Scientist: The target is an Rrf2 family transcriptional regulator from Candidatus Gottesmanbacteria: MQPFMKISKREDFAIIFMSHLARQKSKEFLSLTKIAKSTGLSSFFLKHIALELKNKGLIESREGVIGGYRLKKSPGEISAAEILSAVSKEIVKTACYDGDCRLTSTKCICHSFWGRFNLKLASILNQVSLAEIAKI

The starting nanobody, numbered sequentially rather than by an antibody scheme, is: QVQLVESGGGLVQAEGSLRLSCLVSGDVFSAASLGWYRQAPGKQREFVARIFSGGSTTYADSVRGRFTISKDNSKKTLYLQMGSLQPEDTAVYYCRLFVWRDYWGQGTQVTVSS

The predicted pose of the binder on its target:
């Protein structure tokens, strides 16, 4: 039996990855290998997540075999919404996403409902900082 | 459709005060994380202050204790009360709104003379 709403590995890994970085006491760069070992997460998937987080300016990297990642902003400056939007373009995707309105009317009532639903979820996610998620 | 209009900038003497405002159009204001950023000539844009949709705030170390961020959901307006201003605070101040993507204002100039 599947849950009504399912968080993908991308969202889950992004939160875990950012939380792990936030809990570091120093400003050292942390390698993906060390992060994968500490969290039990696949380093292959973490590599892709890290790129997306870096592209959004949430983390920075250092090249080389001893390189790695660290937060580019203070944990208190980062919201859950920013983390999740870095790895997911949408909160909820509906059946009408790519097609014509199935009601064939000039206004799609379902679109308005899902728009408001997504806005409420974004509001909740914008209430929570990474510092709160990581309990620091 | 979402527009941010900053106001309240100007010239002020050191130790003076200013209050910046950012009026937001659209119905996303209460759901958003809102913030102020600034950019001095020849420097990169830097974080100043942020207010999360739930009301909690965070500040850059350089402005903590001198600046206060606040908002009024009914007026869809974000504020920055700036006190104890120093010449180093001279910059263009930008309003930022984030829901699931960024929106930026055009900026308002703040100049602090010694």
């Amino acid at each position: 039996m599947q849950p009504f709403m399912k968080i993908s590995k991308r969202e889950d890994f992004a939160i875990i990855f950012m939380s792990h970085l936030a809990r570091q006491k120093s400003k050292e760069f942390l390698s993906l290998t060390k992060i994968a070992k500490s969290t039990g997460l696949s380093s292959f998937f973490l590599k892709h997540i890290a790129l997306e987080l870096k592209n959004k300016g949430l983390i920075e990297s250092r090249e080389g075999v001893i390189g790695g990642y660290r937060l580019k902003k203070s944990p208190g400056e980062i919201s859950a919404a920013e983390i999740l939007s870095a790895v997911s373009k949408e909160i909820v995707k509906t059946a009408c996403y790519d097609g014509d309105c199935r009601l064939t009317s000039t206004k799609c009532i379902c679109h308005s409902f899902w728009g408001r639903f997504n806005l409420k979820l974004a509001s909740i996610l914008n209430q929570v900082s990474l510092a709160e998620i990581a309990k620091i | 459709q979402v527009q941010l209009v900053e106001s309240g900038g100007g010239l002020v003497q050191a130790e003076g005060s200013l209050r910046l405002s950012c009026l937001v159009s659209g119905d996303v204001f209460s759901a958003a994380s809102l913030g102020w950023y600034r950019q001095a000539p020849g420097k990169q844009r830097e974080f100043v202050a942020r207010i999360f949709s739930g009301g909690s705030t965070t500040y850059a170390d350089s402005v903590r204790g001198r600046f206060t961020i606040s908002k009024d959901n009914s007026k869809k307006t974000l504020y920055l009360q700036m006190g104890s201003l120093q010449p180093e605070d001279t910059a263009v101040y930008y309003c930022r709104l984030f829901v699931w993507r960024d929106y930026w204002g055009q900026g308002t100039q703040v100049t602090v003379s010694s």

Colleague: Every structure and binding outcome we discuss is computed, not measured.

Scientist: What do V28M and T58V do together? In the binder, V28 in CDR1 rests against target L119, and T58 in CDR2 against target G76 and E77.

Colleague: Predicted affinity increases greatly, and this variant becomes the template. M28 only grazes L119, V58 keeps G76 but leaves E77, and binder F52 gains target Q127. Neither mutation can take the credit alone.

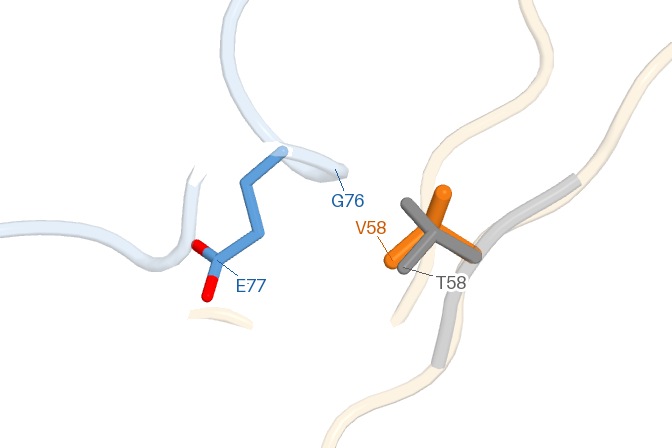
T58V beside target G76 and E77, with the old side chain gray, the new one orange and target residues blue. The close-ups each come from a single predicted structure, whose polar contacts are dashed; the text counts only contacts that most of the models share.

Scientist: What about F98I with V99F, in CDR3? F98 contacts target A81 and E82, and both binder residues hydrogen-bond to target N126 through their backbones.

Colleague: The pair comes out far behind in the prediction. The binder cannot be placed reliably, so there are no contacts to explain why.

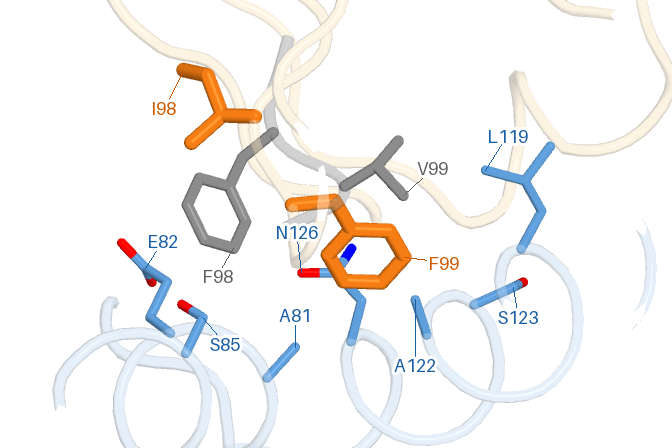
F98I and V99F near target A81, E82 and N126.

Scientist: And R96M? This CDR3 arginine forms a salt bridge with target E82 but also lies near target K73.

Colleague: It is predicted to improve binding and joins the template. M96 makes no lasting target contact. Binder F52 and V58 pick up target E77, while binder R50 loses a hydrogen bond to target S79. Relieving repulsion from the positive K73 may outweigh losing the salt bridge.

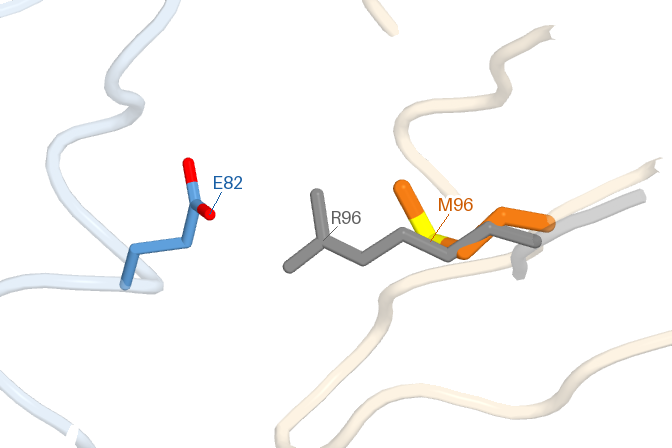
R96M beside target E82.

Scientist: A31 in CDR1 sits against target L119 and S123. How does A31I fare?

Colleague: Predicted affinity decreases. Isoleucine touches the same residues, and binder W100 gains a hydrogen bond to target S85, but binder S53 and F98 lose bonds to target Q127 and N126, respectively. The extra bulk may shift the binder.

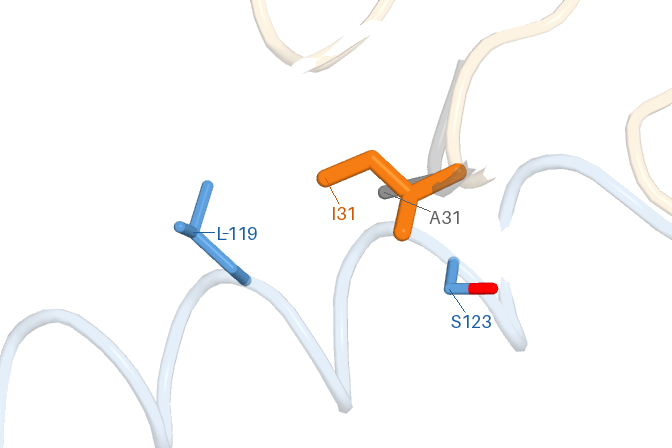
A31I with target L119 and S123.

Scientist: Suppose we combine V99S and W100L in CDR3. V99's backbone bonds to target N126. W100 nestles among target A81, L84, S85, E90, I91 and L125, and hydrogen-bonds to the target backbone at S88 and K89.

Colleague: That variant is far less likely to bind, by the model, and no dependable arrangement emerges. Leucine lacks tryptophan's broad ring and hydrogen-bond donor, a plausible cause, but V99S could also contribute.

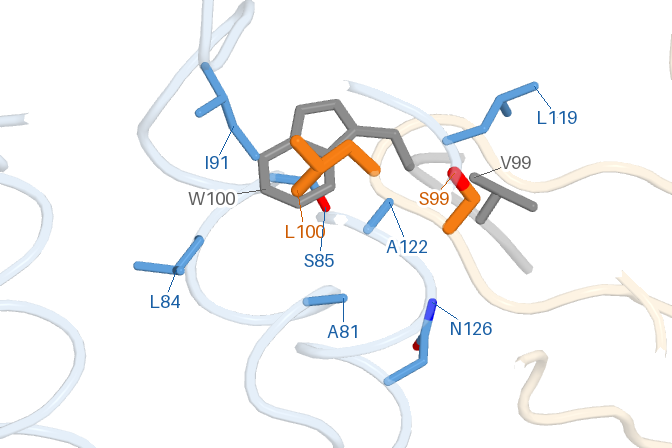
V99S and W100L near target A81, L84, S85, I91 and N126.

Scientist: G54 in CDR2 only brushes target Q127. What happens with G54Y?

Colleague: It is predicted to impair binding severely. Tyrosine lies against Q127, but binder S33 loses target N126, binder F47 and R50 lose contacts with target E77, and R50 approaches the like-charged target K73. Accommodating a side chain here seems to disturb the wider interface.

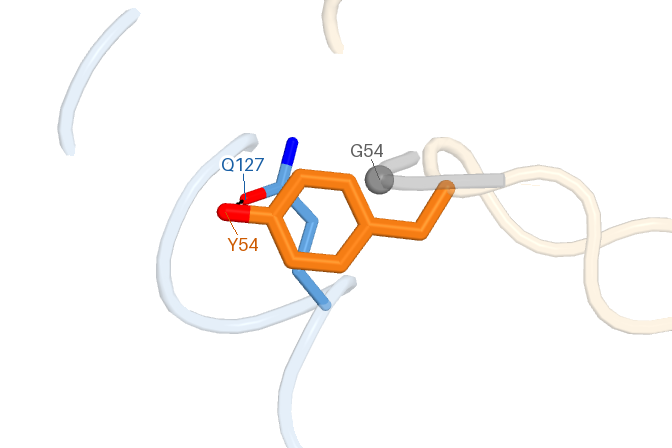
G54Y beside target Q127.

Scientist: How about F98Y, adding a hydroxyl to the ring that meets target A81 and E82?

Colleague: Predicted affinity is about unchanged, so the template keeps phenylalanine. Tyrosine preserves the old contacts and adds hydrogen bonds to target K56 and S85. These may only repay the cost of taking the hydroxyl out of water.

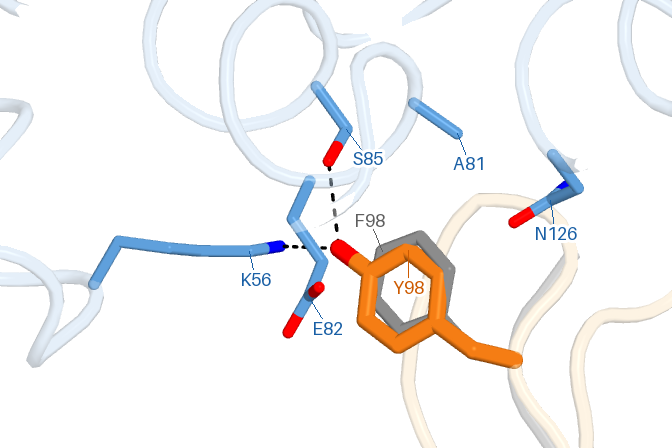
F98Y among target K56, A81, E82, S85 and N126.

Scientist: Back at the glycine skimming target Q127, what does G54P do?

Colleague: It comes out behind in the prediction. Proline has no consistent target contact, and binder F52 loses target N126, Q127 and S129. The loop may need glycine's small size or backbone freedom to position F52.

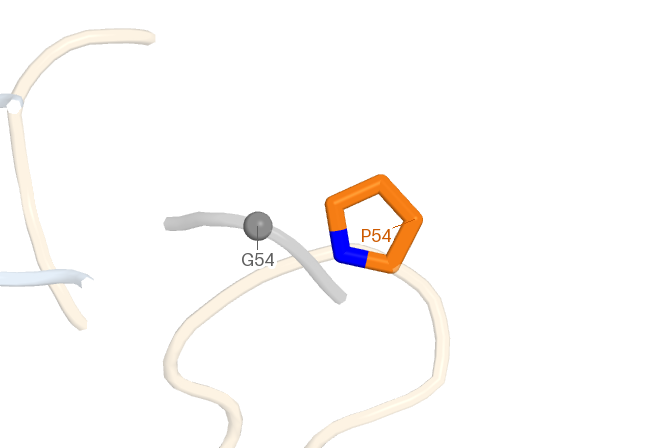
G54P, with the old binder superimposed on the new pose and no target residue near enough to draw.

Scientist: And F98L, replacing the ring against target A81 and E82 with an aliphatic side chain?

Colleague: Predicted affinity decreases sharply. Leucine keeps E82 and the backbone bond to target N126 but loses A81, while binder F52 loses target Q127. Since tyrosine is tolerated, this spot probably suits a large, flat ring.

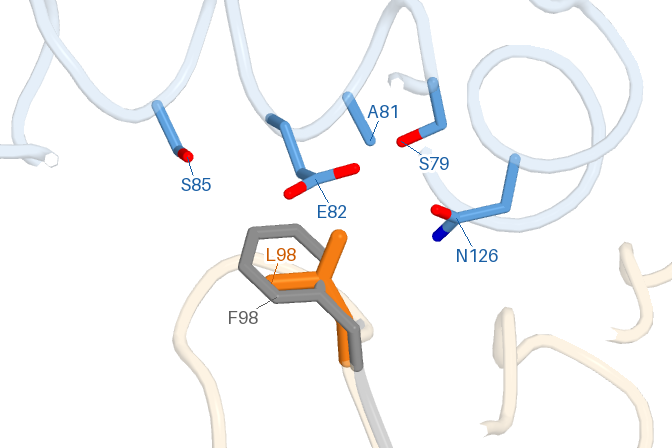
F98L near target A81, E82 and N126.

Scientist: R50 in CDR2 forms a salt bridge with target E82 and hydrogen-bonds to the backbone of target E77. What about R50K?

Colleague: This variant comes out ahead in the prediction and becomes the template. Lysine keeps both interactions, and binder S33 gains a hydrogen bond to target N126, although binder F52 and V58 let go of E77. A more compact charged group may help its neighbors settle.

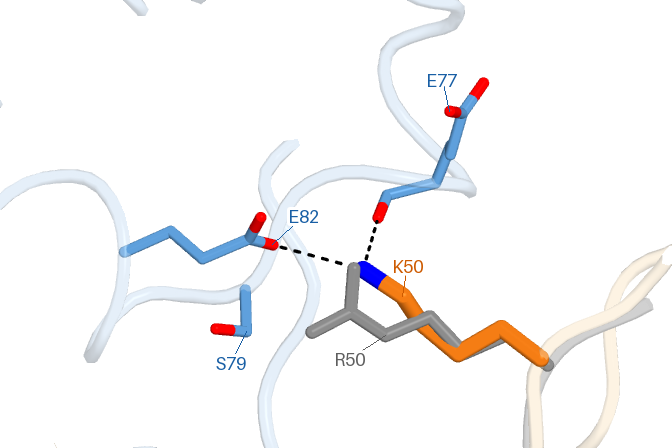
R50K with target E77, S79 and E82.

Scientist: What does G54T give, where glycine hardly reaches target Q127?

Colleague: By the model, it is much less likely to bind. Threonine contacts Q127, but binder S33 loses its hold on target N126, and binder F52 loses target I78. Three dissimilar replacements now point to a need for glycine's size or flexibility.

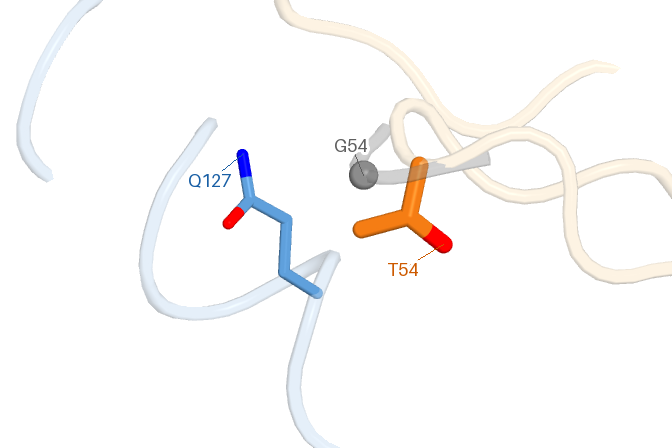
G54T beside target Q127.

Scientist: How does A31I behave on the current template, where alanine still meets target L119 and S123?

Colleague: Again it is predicted to impair binding. Both contacts persist, and binder K50 gains packing against target E77, but binder W100 loses target E90. The side effects differ this time, yet in neither case does the added bulk find new partners.

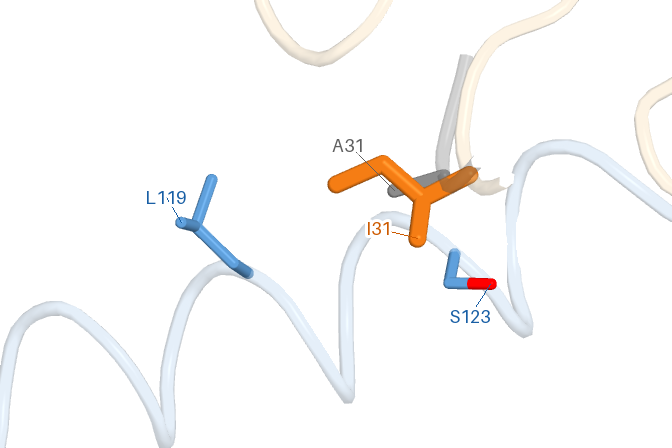
A31I on the K50 template, with target L119 and S123.

Scientist: And L34M? This CDR1 leucine has no regular contact with the target.

Colleague: It comes out level in the prediction and is not kept. Methionine doesn't engage the target either, which probably explains the indifference.

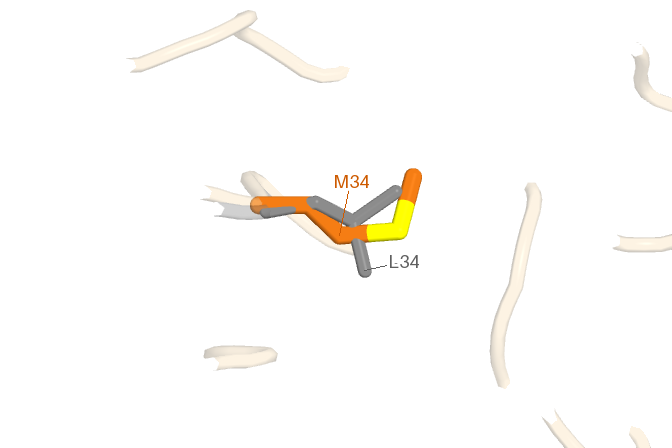
L34M, with no target residue near enough to draw.

Scientist: S30 in CDR1 lightly touches target S123. What of S30G?

Colleague: Predicted affinity holds steady, and the template stays. Glycine makes the same marginal contact, suggesting that the serine hydroxyl contributes little.

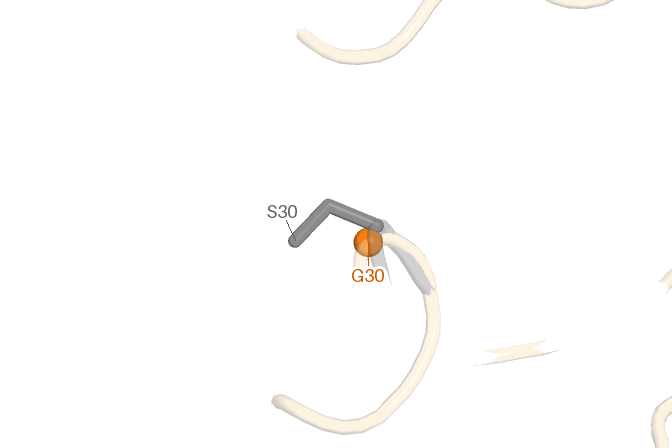
S30G, with no target residue in drawing range.

Scientist: S33 in CDR1 lies against target N126 and hydrogen-bonds to it. How does S33I do?

Colleague: It falls far behind in the prediction. Isoleucine still touches N126, but its side chain cannot hydrogen-bond. Binder S53 loses its backbone-to-backbone bond with N126, and binder F52 loses target I78 and N126. A bulky nonpolar group probably disrupts this polar network.

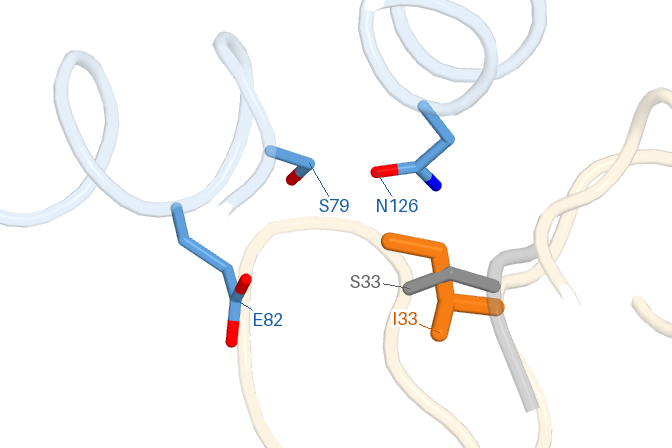
S33I near target S79, E82 and N126.

Scientist: Then S53T, in CDR2? The serine hydrogen-bonds to the target backbone at S123, N126 and Q127, and also pairs backbone to backbone with N126.

Colleague: It is about as likely to bind, by the model, so serine stays. Threonine drops the side-chain bond to N126, keeps the others and adds packing against S123, apparently an even trade.

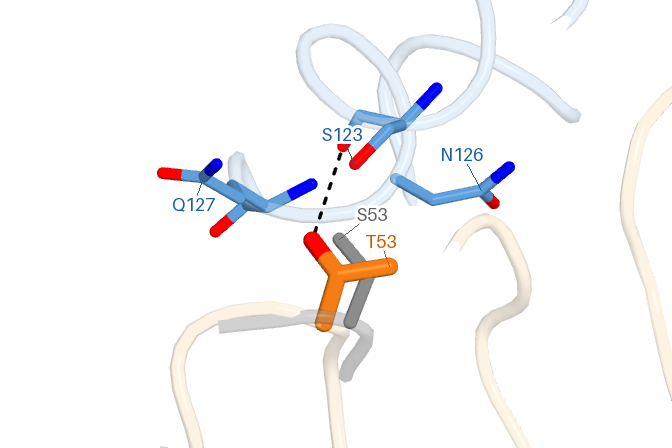
S53T with target S123, N126 and Q127.

Scientist: What about F52L with F98Y? F52 in CDR2 spans target I78, S79 and N126 through S129, while F98 meets target A81 and E82.

Colleague: Together they are predicted to impair binding greatly. L52 retains only S129, binder S53 loses a bond to N126, and Y98 again bonds to target K56 and S85. F98Y alone is neutral on an earlier template, so losing the F52 ring is the likelier cause.

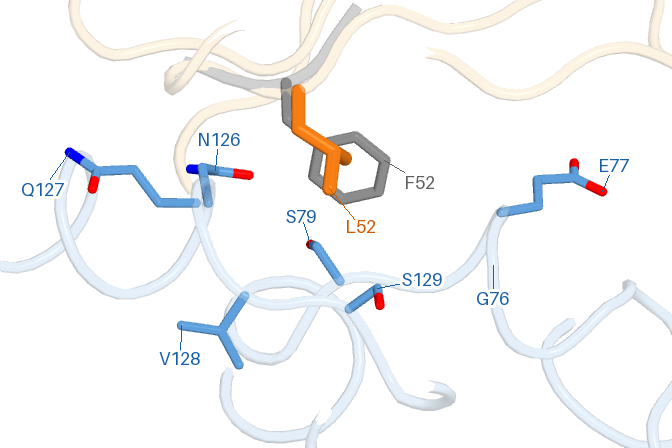
F52L near target S79, N126, Q127, V128 and S129.

Scientist: D27 in CDR1 just grazes target L119. What does D27S change?

Colleague: Predicted affinity stays about the same, and the mutation is not adopted. Serine also only skims L119, so the charge here seems unimportant.

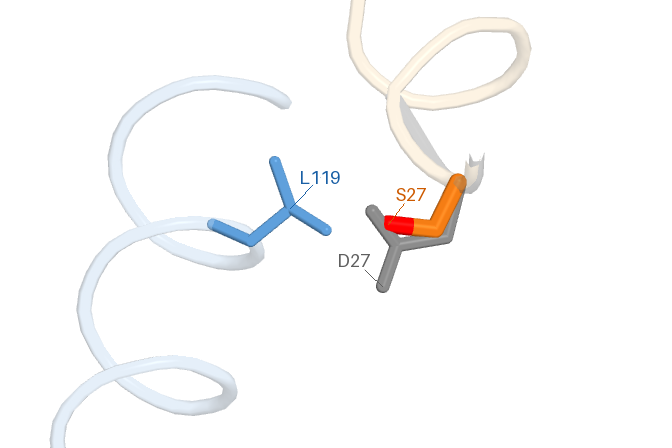
D27S beside target L119.

Scientist: Which design is best overall?

Colleague: The template carrying V28M, R50K, T58V and R96M, which comes out far ahead of the start in the prediction, with a confidently modelled interface: QVQLVESGGGLVQAEGSLRLSCLVSGDMFSAASLGWYRQAPGKQREFVAKIFSGGSTVYADSVRGRFTISKDNSKKTLYLQMGSLQPEDTAVYYCMLFVWRDYWGQGTQVTVSS

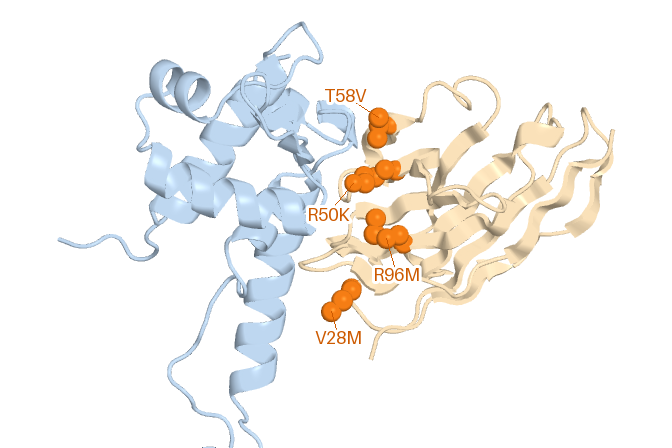
The final complex, with the target pale blue, the binder pale orange and side chains that differ from the start as orange spheres.

Scientist: So what does this target want from a binder?

Colleague: The predictions favor aromatic rings at binder positions 52 and 98, the first spanning target I78, S79 and N126 through S129, the second covering target A81 and E82. Binder W100 also makes broad contact around target L84 and I91, though no variant isolates its contribution.

Around target N126, they favor small hydrogen-bonding binder residues: serine at 33, and serine or threonine at 53. Near target E82, lysine is preferred to arginine at binder 50, and neutral methionine to arginine at binder 96, where a positive charge sits close to target K73. Binder M28 and V58 are supported only as a pair.

The mutations at binder 27, 30 and 34 make little predicted difference. The model disfavors adding bulk at 31 or 33, replacing glycine at 54, and trading the interface's aromatic rings for smaller aliphatic side chains.